# Tuning a helical minibinder against YoeB

An arginine projects from a helix of the putative mRNA interferase YoeB, from the Bacteroidota/Chlorobiota group, offering a charged tip for polar bonds and a long stem to lean against. Beside it lies a hydrophobic patch bordered by glutamates, lysines and tyrosines. Here a 64-residue minibinder covers that site with two helices. Every structure and binding outcome below is computed, not measured.

Target sequence: MYEVIPTKQALEDIESFRRAGDKASLKKIYALIEELYEHPYTGTGKPEPLKDNWSGYWSRRINKKDRLIYAVEEERVIVTVVQAKEHYGDK

Starting binder: SLEDMNAKQLHAAFDEYLARTLKGFPESEAARGDDVKSASIIRDIHSYFRTYMRALFLWLKMKQ

Predicted structure:
Amino acid sequence: MYEVIPTKQALEDIESFRRAGDKASLKKIYALIEELYEHPYTGTGKPEPLKDNWSGYWSRRINKKDRLIYAVEEERVIVTVVQAKEHYGDK
Amino acid sequence: SLEDMNAKQLHAAFDEYLARTLKGFPESEAARGDDVKSASIIRDIHSYFRTYMRALFLWLKMKQ
Repeated sequence: MYEVIPTKQALEDIESFRRAGDKASLKKIYALIEELYEHPYTGTGKPEPLKDNWSGYWSRRINKKDRLIYAVEEERVIVTVVQAKEHYGDK
Repeated sequence: SLEDMNAKQLHAAFDEYLARTLKGFPESEAARGDDVKSASIIRDIHSYFRTYMRALFLWLKMKQ
């Protein structure tokens, strides 16, 4: 079982969904977080390793445009959730 | 405690807590580490993240 820890950015992203009243995204995030405690590499949301500047990170789909971005430190048994919202082209 | 609070109370408490944390540490003193309250808040968020998500989920169910 892993420990799951959010960054400040991840908390801000979750807060933004709550402020927008986006219940579906919050429900999905909850389900994904529950999976990360047990199975960080498999499950719903199409878990995929990222490339380039995000090499070493993973993503899961929250909705059509937003992704949960996280890193897994196997030696420490820690999953760090870095983002919960896409920030490209989002103003 | 969380068990005694309804989801609305939990949501409101965590909302204020998260809003303060998301705006950064009070007075930018957190960078020095002598702001024990700010460091404790961050550590509490990490320790309570699962509980925070559960409180949001309960709130979502009760809103119906």

At the start, binder F49 and M53 fill the patch, binder R50 pairs with target E34, and binder H11, D15 and L56 surround the arginine, target R18. Each mutant is made from the working design, the best so far, and compared with it.

## H46->Y/L56->E

With H46->Y/L56->E, the binder's predicted hold on the target loosens. On binder helix 2, H46 only grazes the target strand from E3 to I5, while L56 leans on target R18. Glutamate might seem a natural partner for arginine, but it gives up leucine's nonpolar surface. The mutant cannot be placed reliably, so neither substitution can be singled out, and both are dropped.

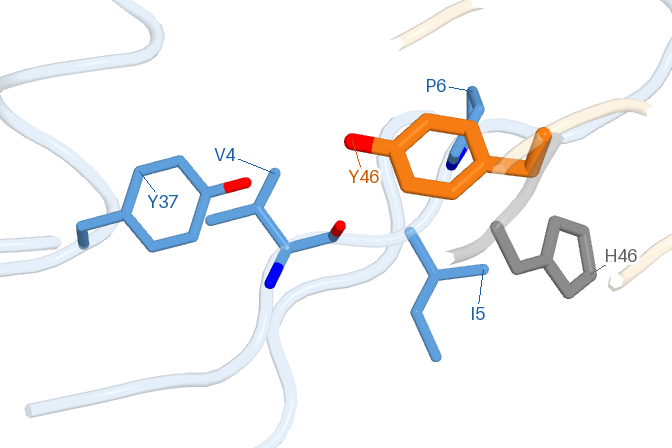
H46->Y laid onto the working design's pose near target V4, I5, P6 and Y37, with the old side chain gray, the new one orange and target residues blue. In every panel, a dashed line is a polar contact in that particular model; the discussion ignores those that don't recur across predictions.

## H46->Y/Y52->R

Should H46->Y/Y52->R be made, recognition of the target is expected to deteriorate. Binder Y52 brushes target I14 and E15, and arginine would bring a charge to the rim of the hydrophobic patch. No dependable pose emerges to test that idea. H46->Y is common to both setbacks, but has company each time.

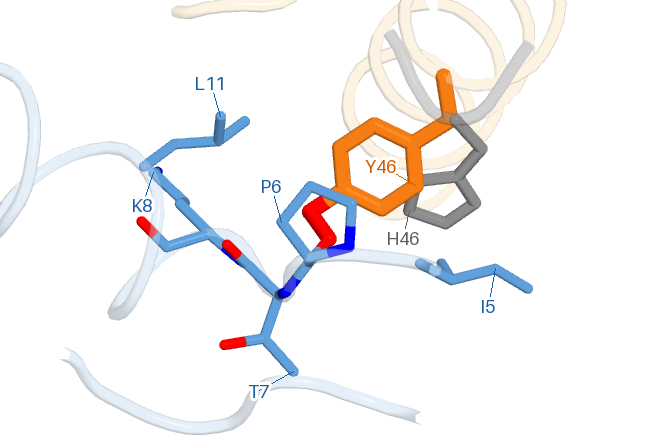
H46->Y with target I5, P6, T7, K8 and L11.

## R54->P/K63->I

Predicted binding after R54->P/K63->I is weaker. Binder R54 hardly reaches target Y30, and binder K63, in the terminal loop, has no lasting contact. The mutant's placement is uncertain, but proline lacks the backbone hydrogen a helix relies on and may distort helix 2.

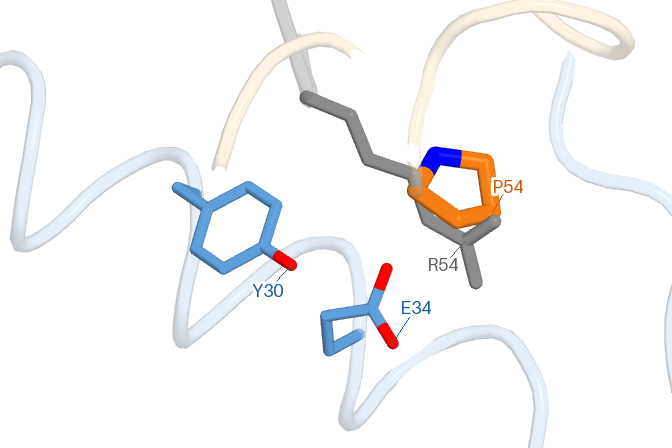
R54->P overlaid on the working design's pose, beside target Y30 and E34.

## F49->M/R54->K

With F49->M/R54->K installed, the design is predicted to be an inferior binder. Binder F49, on helix 2, nests among target V4, P6, L11, I14 and I33. Flexible methionine may fill that hollow less well than a flat ring, although without a trustworthy pose the lysine cannot be cleared.

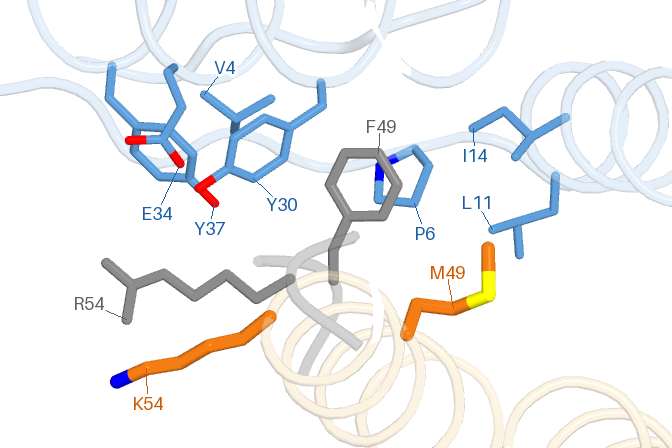
F49->M/R54->K overlaid on the working design's pose, with target V4, P6, L11, I14 and Y30.

## F49->I/F57->M

With F49->I/F57->M, the modelled grip on the target slackens. Binder helix 2 loses both the ring in the hollow and the ring resting on target Y30, and the new contacts are unresolved. Both replacements are hydrophobic, which suggests that shape matters as well as greasiness.

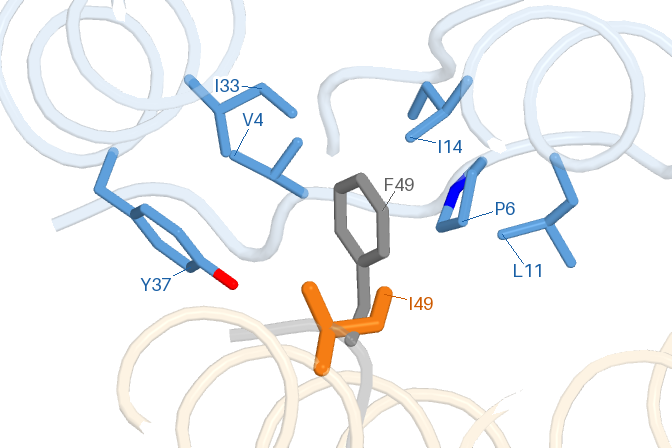
F49->I among target V4, P6, L11, I14 and I33.

## K23->R/F49->N

Should K23->R/F49->N be made, predicted recognition will suffer. Binder K23, on helix 1, merely skims target K8, and arginine preserves its charge. The complex is not modelled with confidence, but the likelier cost is asparagine, a small polar group facing nonpolar surroundings.

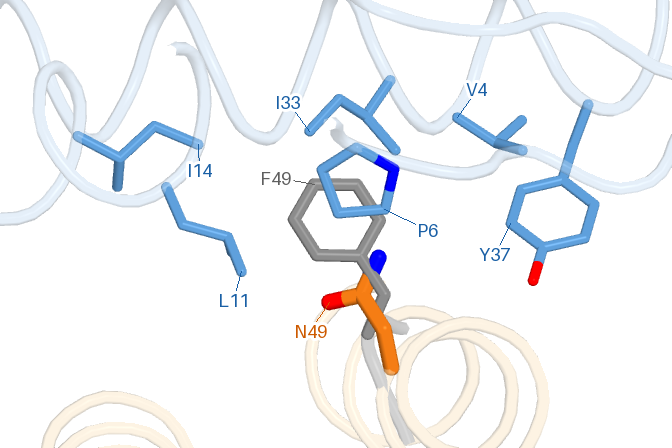
F49->N among target V4, P6, L11, I14 and I33.

## I45->M/R50->G

Binding after I45->M/R50->G is computed to be weaker. Binder I45 only lightly meets target P6, whereas binder R50 forms a salt bridge with target E34 and lies against target Y37. Glycine can do neither and tends to loosen helices. That is a plausible cause, though the mutant yields no reliable pose.

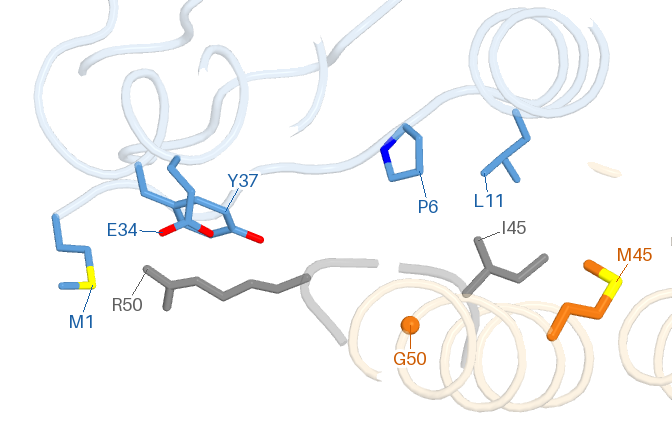
I45->M/R50->G overlaid on the working design's pose, with target P6, L11, E34 and Y37.

## K23->R/H46->R

With K23->R/H46->R installed, the design is expected to prove a roughly equivalent binder. Binder R46 settles against target E3 and I5, which histidine only grazed, and binder L56 picks up target L26. Binder R23 finds no stable partner. The extra contact brings no clear benefit, so the starting sequence remains the working design.

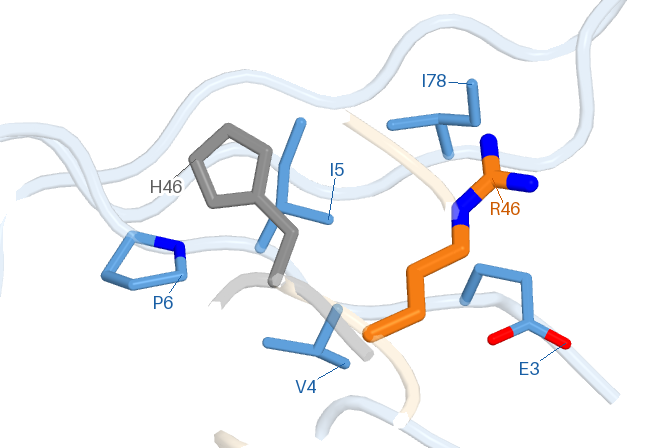
H46->R beside target E3, V4, I5, P6 and I78.

## F49->Y/Y52->Q

With F49->Y/Y52->Q, the predicted hold weakens. Tyrosine keeps the ring at binder position 49 but adds a hydroxyl that may be costly to bury, while glutamine removes the ring near target I14 and E15. Either could be responsible, and the pose is too uncertain to decide.

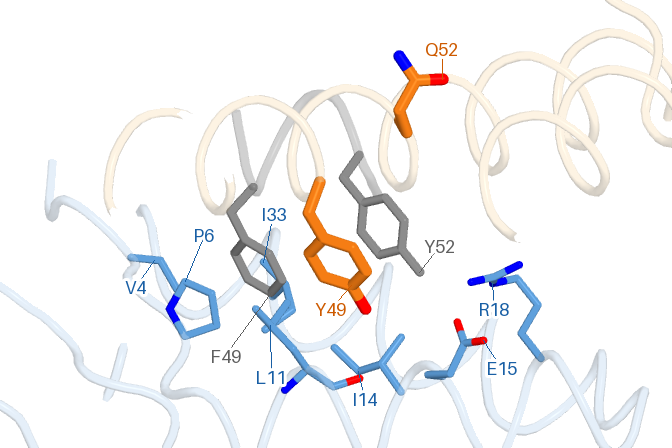
F49->Y/Y52->Q overlaid on the working design's pose, with target V4, L11, I14, E15 and I33.

## H11->Y/D15->E

Should H11->Y/D15->E be made, recognition is predicted to continue much as before. On binder helix 1, tyrosine retains histidine's hydrogen bond to target R18, and glutamate retains aspartate's salt bridge to it. Both also press against that arginine, the close approach of like charges at target E15 disappears, and binder L56 reaches target L26. The contacts look tidier, yet the mutant offers no advantage and is set aside.

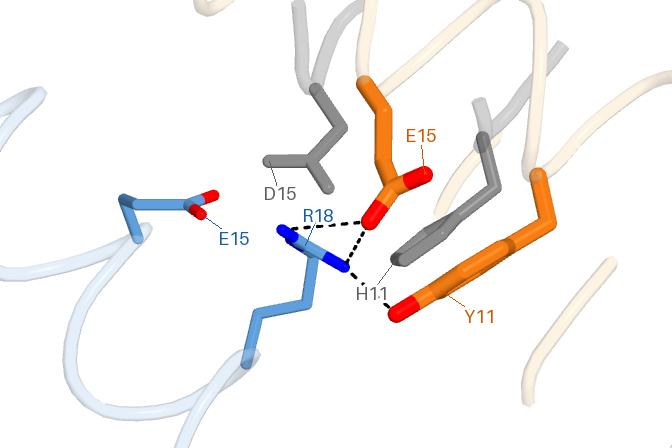
H11->Y/D15->E with target E15 and R18.

## L60->A/K63->P

Predicted binding after L60->A/K63->P is stronger. Near the end of binder helix 2, L60 touches target K23 and L26, whereas alanine touches target K23 and K27. Binder W59 takes over at target L26, and binder M62 gains a backbone hydrogen bond with target K23, which the new proline just brushes. A smaller side chain and a stiffer loop may together let this end sit better. Both substitutions enter the working design.

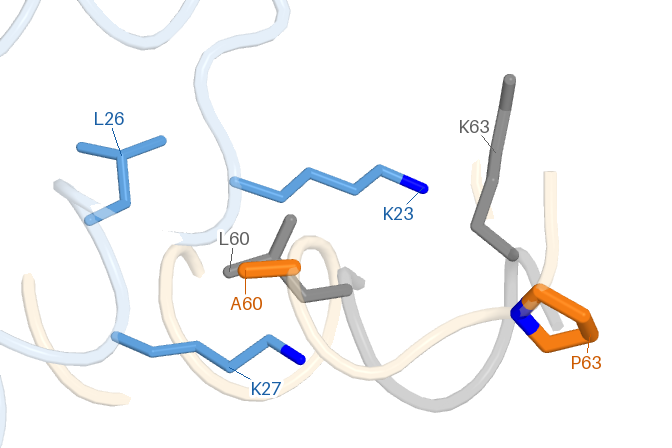
L60->A/K63->P with target K23, L26 and K27.

## H46->S/R54->Y

With H46->S/R54->Y installed, the design is predicted to be a far superior binder. In the working design, binder H46 now hydrogen-bonds to target E3 and contacts target I5. Serine keeps the E3 bond and adds others to target Y37 and the backbone of target V4. Further along the helix, binder Y54 rests on target Y30, which arginine scarcely reached.

Binder T21, I42 and R43 also gain contact with target P6, I78 and E3, respectively, while binder H11 and D15 lose their bonds to target R18. The gains apparently outweigh that loss, though the credit cannot be divided between the substitutions. Both are carried forward.

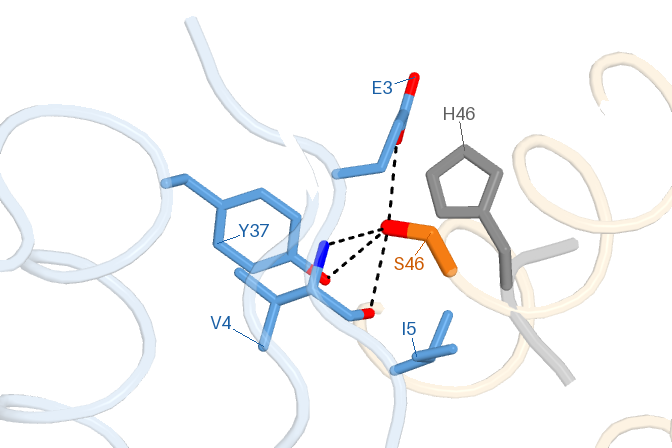
H46->S with target E3, V4, I5 and Y37.

## F14->A/S28->L

With F14->A/S28->L, the modelled hold tightens greatly. On binder helix 1, F14 lies against target R18, and alanine all but gives up that contact. Binder H11 then regains hydrogen bonding to the arginine, perhaps because the ring is out of the way, although binder D15 again nears the like-charged target E15. Binder position 28 has no persistent target contact before or after, but alanine and leucine both favor helices and may steady the fold. The contacts only partly explain so large a gain. Both substitutions join the working design.

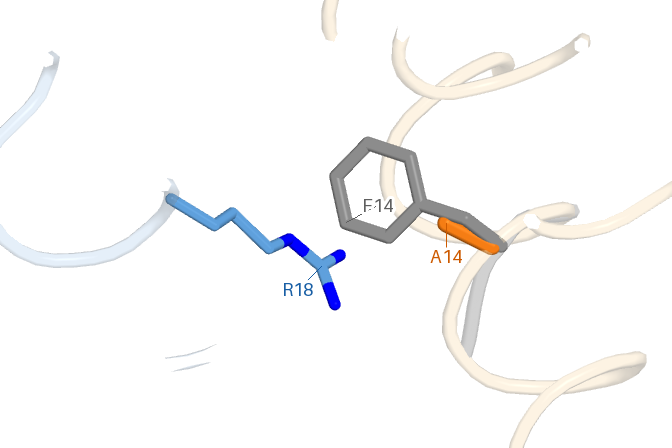
F14->A beside target R18.

## I42->R/S46->N

Should I42->R/S46->N be made, predicted recognition will stay about level. Asparagine preserves the hydrogen bonding to target Y37 and the V4 backbone, though not to target E3. Binder R42, on helix 2, keeps target I78 and trades target E3 for I5, but brings its positive charge near target R76. The pair is not kept.

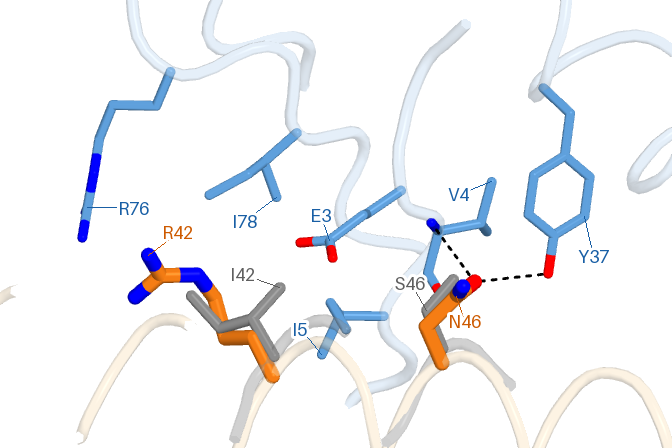
I42->R/S46->N with target E3, V4, I5, Y37, R76 and I78.

## Y54->L/K61->G

Computed binding after Y54->L/K61->G is about the same. Leucine covers target Y30 as tyrosine does, suggesting that binder position 54 need not be aromatic. Binder position 61 only skims target K27, whether lysine or glycine. The working design stands.

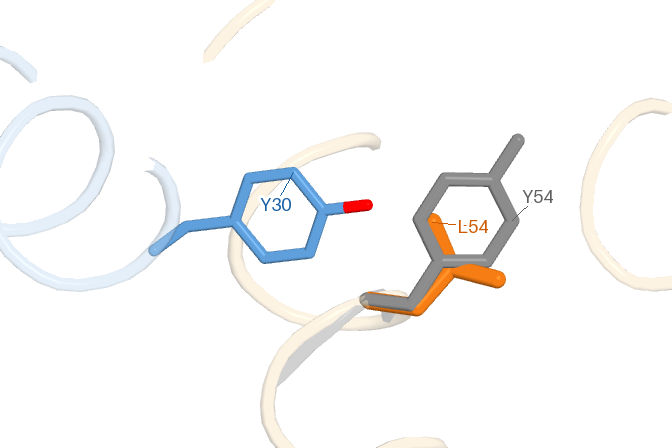
Y54->L beside target Y30.

## H11->E/S46->W

With H11->E/S46->W installed, the design is expected to be a comparable binder. Binder E11 keeps only the backbone hydrogen bond with target R18, forming no salt bridge despite its charge. Tryptophan exchanges serine's hydrogen bonds for broad contact with target E3, V4, I33 and Y37. Binder position 46 thus has room for bulk, and packing may compensate for the lost bonds. Neither substitution is adopted.

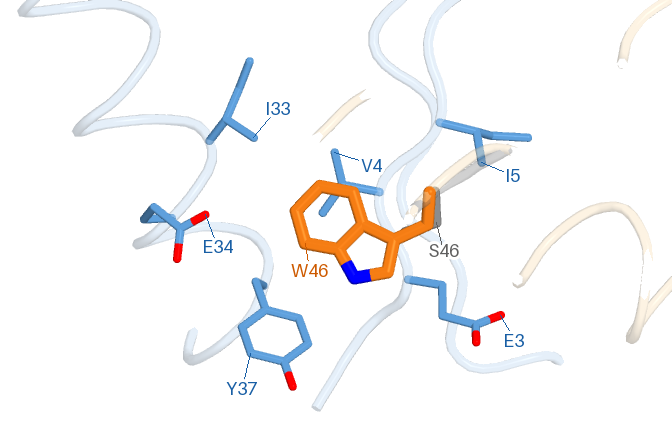
S46->W among target E3, V4, I33 and Y37.

## L18->P/F57->M

With L18->P/F57->M, the predicted hold loosens sharply. Binder L18 sits against target L11 and E15, whereas proline barely reaches L11. Other helix 1 contacts shift too: binder H11 loses its backbone bond with target R18 and binder F25 leaves target T7 and K8, while binder T21 and L22 pick up target L11 and K8. This pattern suggests that proline disturbs the helix. Methionine keeps target Y30 but loses target K27, and may share the blame. The mutant is discarded.

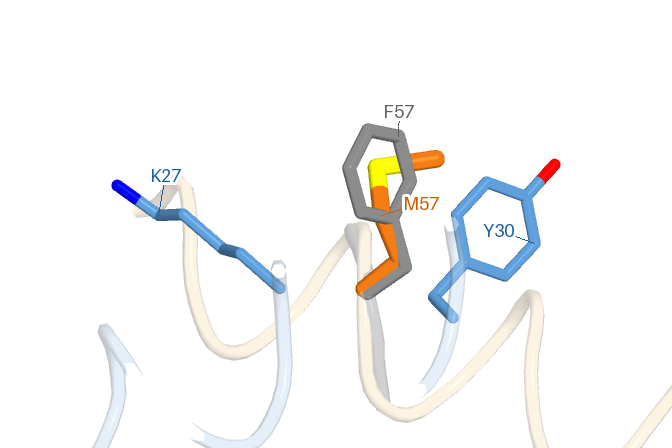
F57->M with target K27 and Y30.

## Y54->F/F57->L

Should Y54->F/F57->L be made, recognition is expected to remain essentially unaltered. Binder F54 still meets target Y30, so the hydroxyl seems dispensable, and binder L57 spans target K27 and Y30 as phenylalanine does. The working design is retained.

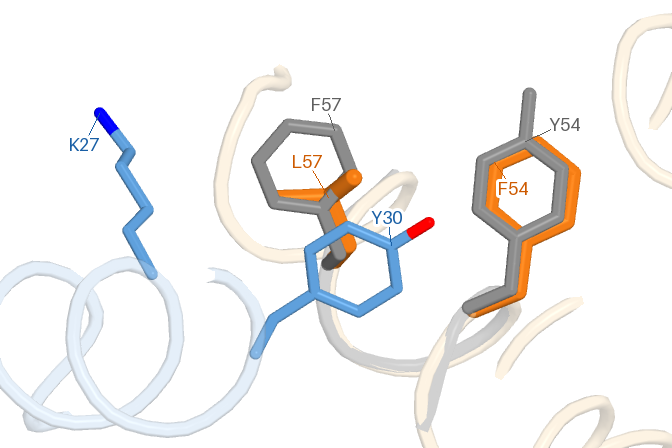
Y54->F/F57->L with target K27 and Y30.

## F14->A/S28->L/H46->S/R54->Y/L60->A/K63->P

The best design of the series carries these six substitutions. It is predicted to bind far better than the start, and its interface is modelled with confidence.

Final binder: SLEDMNAKQLHAAADEYLARTLKGFPELEAARGDDVKSASIIRDISSYFRTYMYALFLWAKMPQ

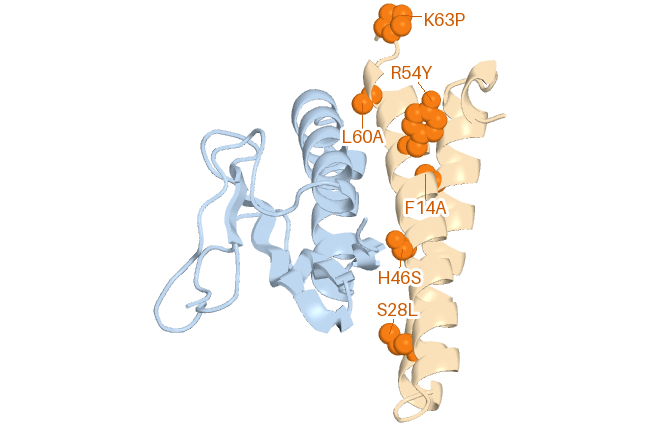
The whole final complex, with the target pale blue, the binder pale orange and side chains that differ from the start as orange spheres.

## What YoeB wants from a binder

The predictions favor a hydrophobic center, with binder F49 in the hollow around target V4, P6, L11, I14 and I33, and binder M53 alongside. Every mutant replacing F49 fares worse, although each carries a second substitution. Binder L18, L22, F25 and Y52 cover target L11. Facing target Y30, binder position 54 accepts tyrosine, phenylalanine or leucine, and position 57 phenylalanine or leucine.

At the rim, the favored designs keep binder R50 paired with target E34, and the best has binder H11 and D15 bonding to target R18. Binder position 46 suits a side chain that links the target strand to target Y37, through hydrogen bonds with serine or asparagine or through packing with tryptophan. Alanine is favored at binder positions 14 and 60, in company with L28 and P63, possibly because it lets neighbors reach the target.

The predictions argue against proline within either helix, a polar group in place of binder F49, and glycine in place of binder R50. They also show that added contacts alone do not guarantee stronger predicted binding.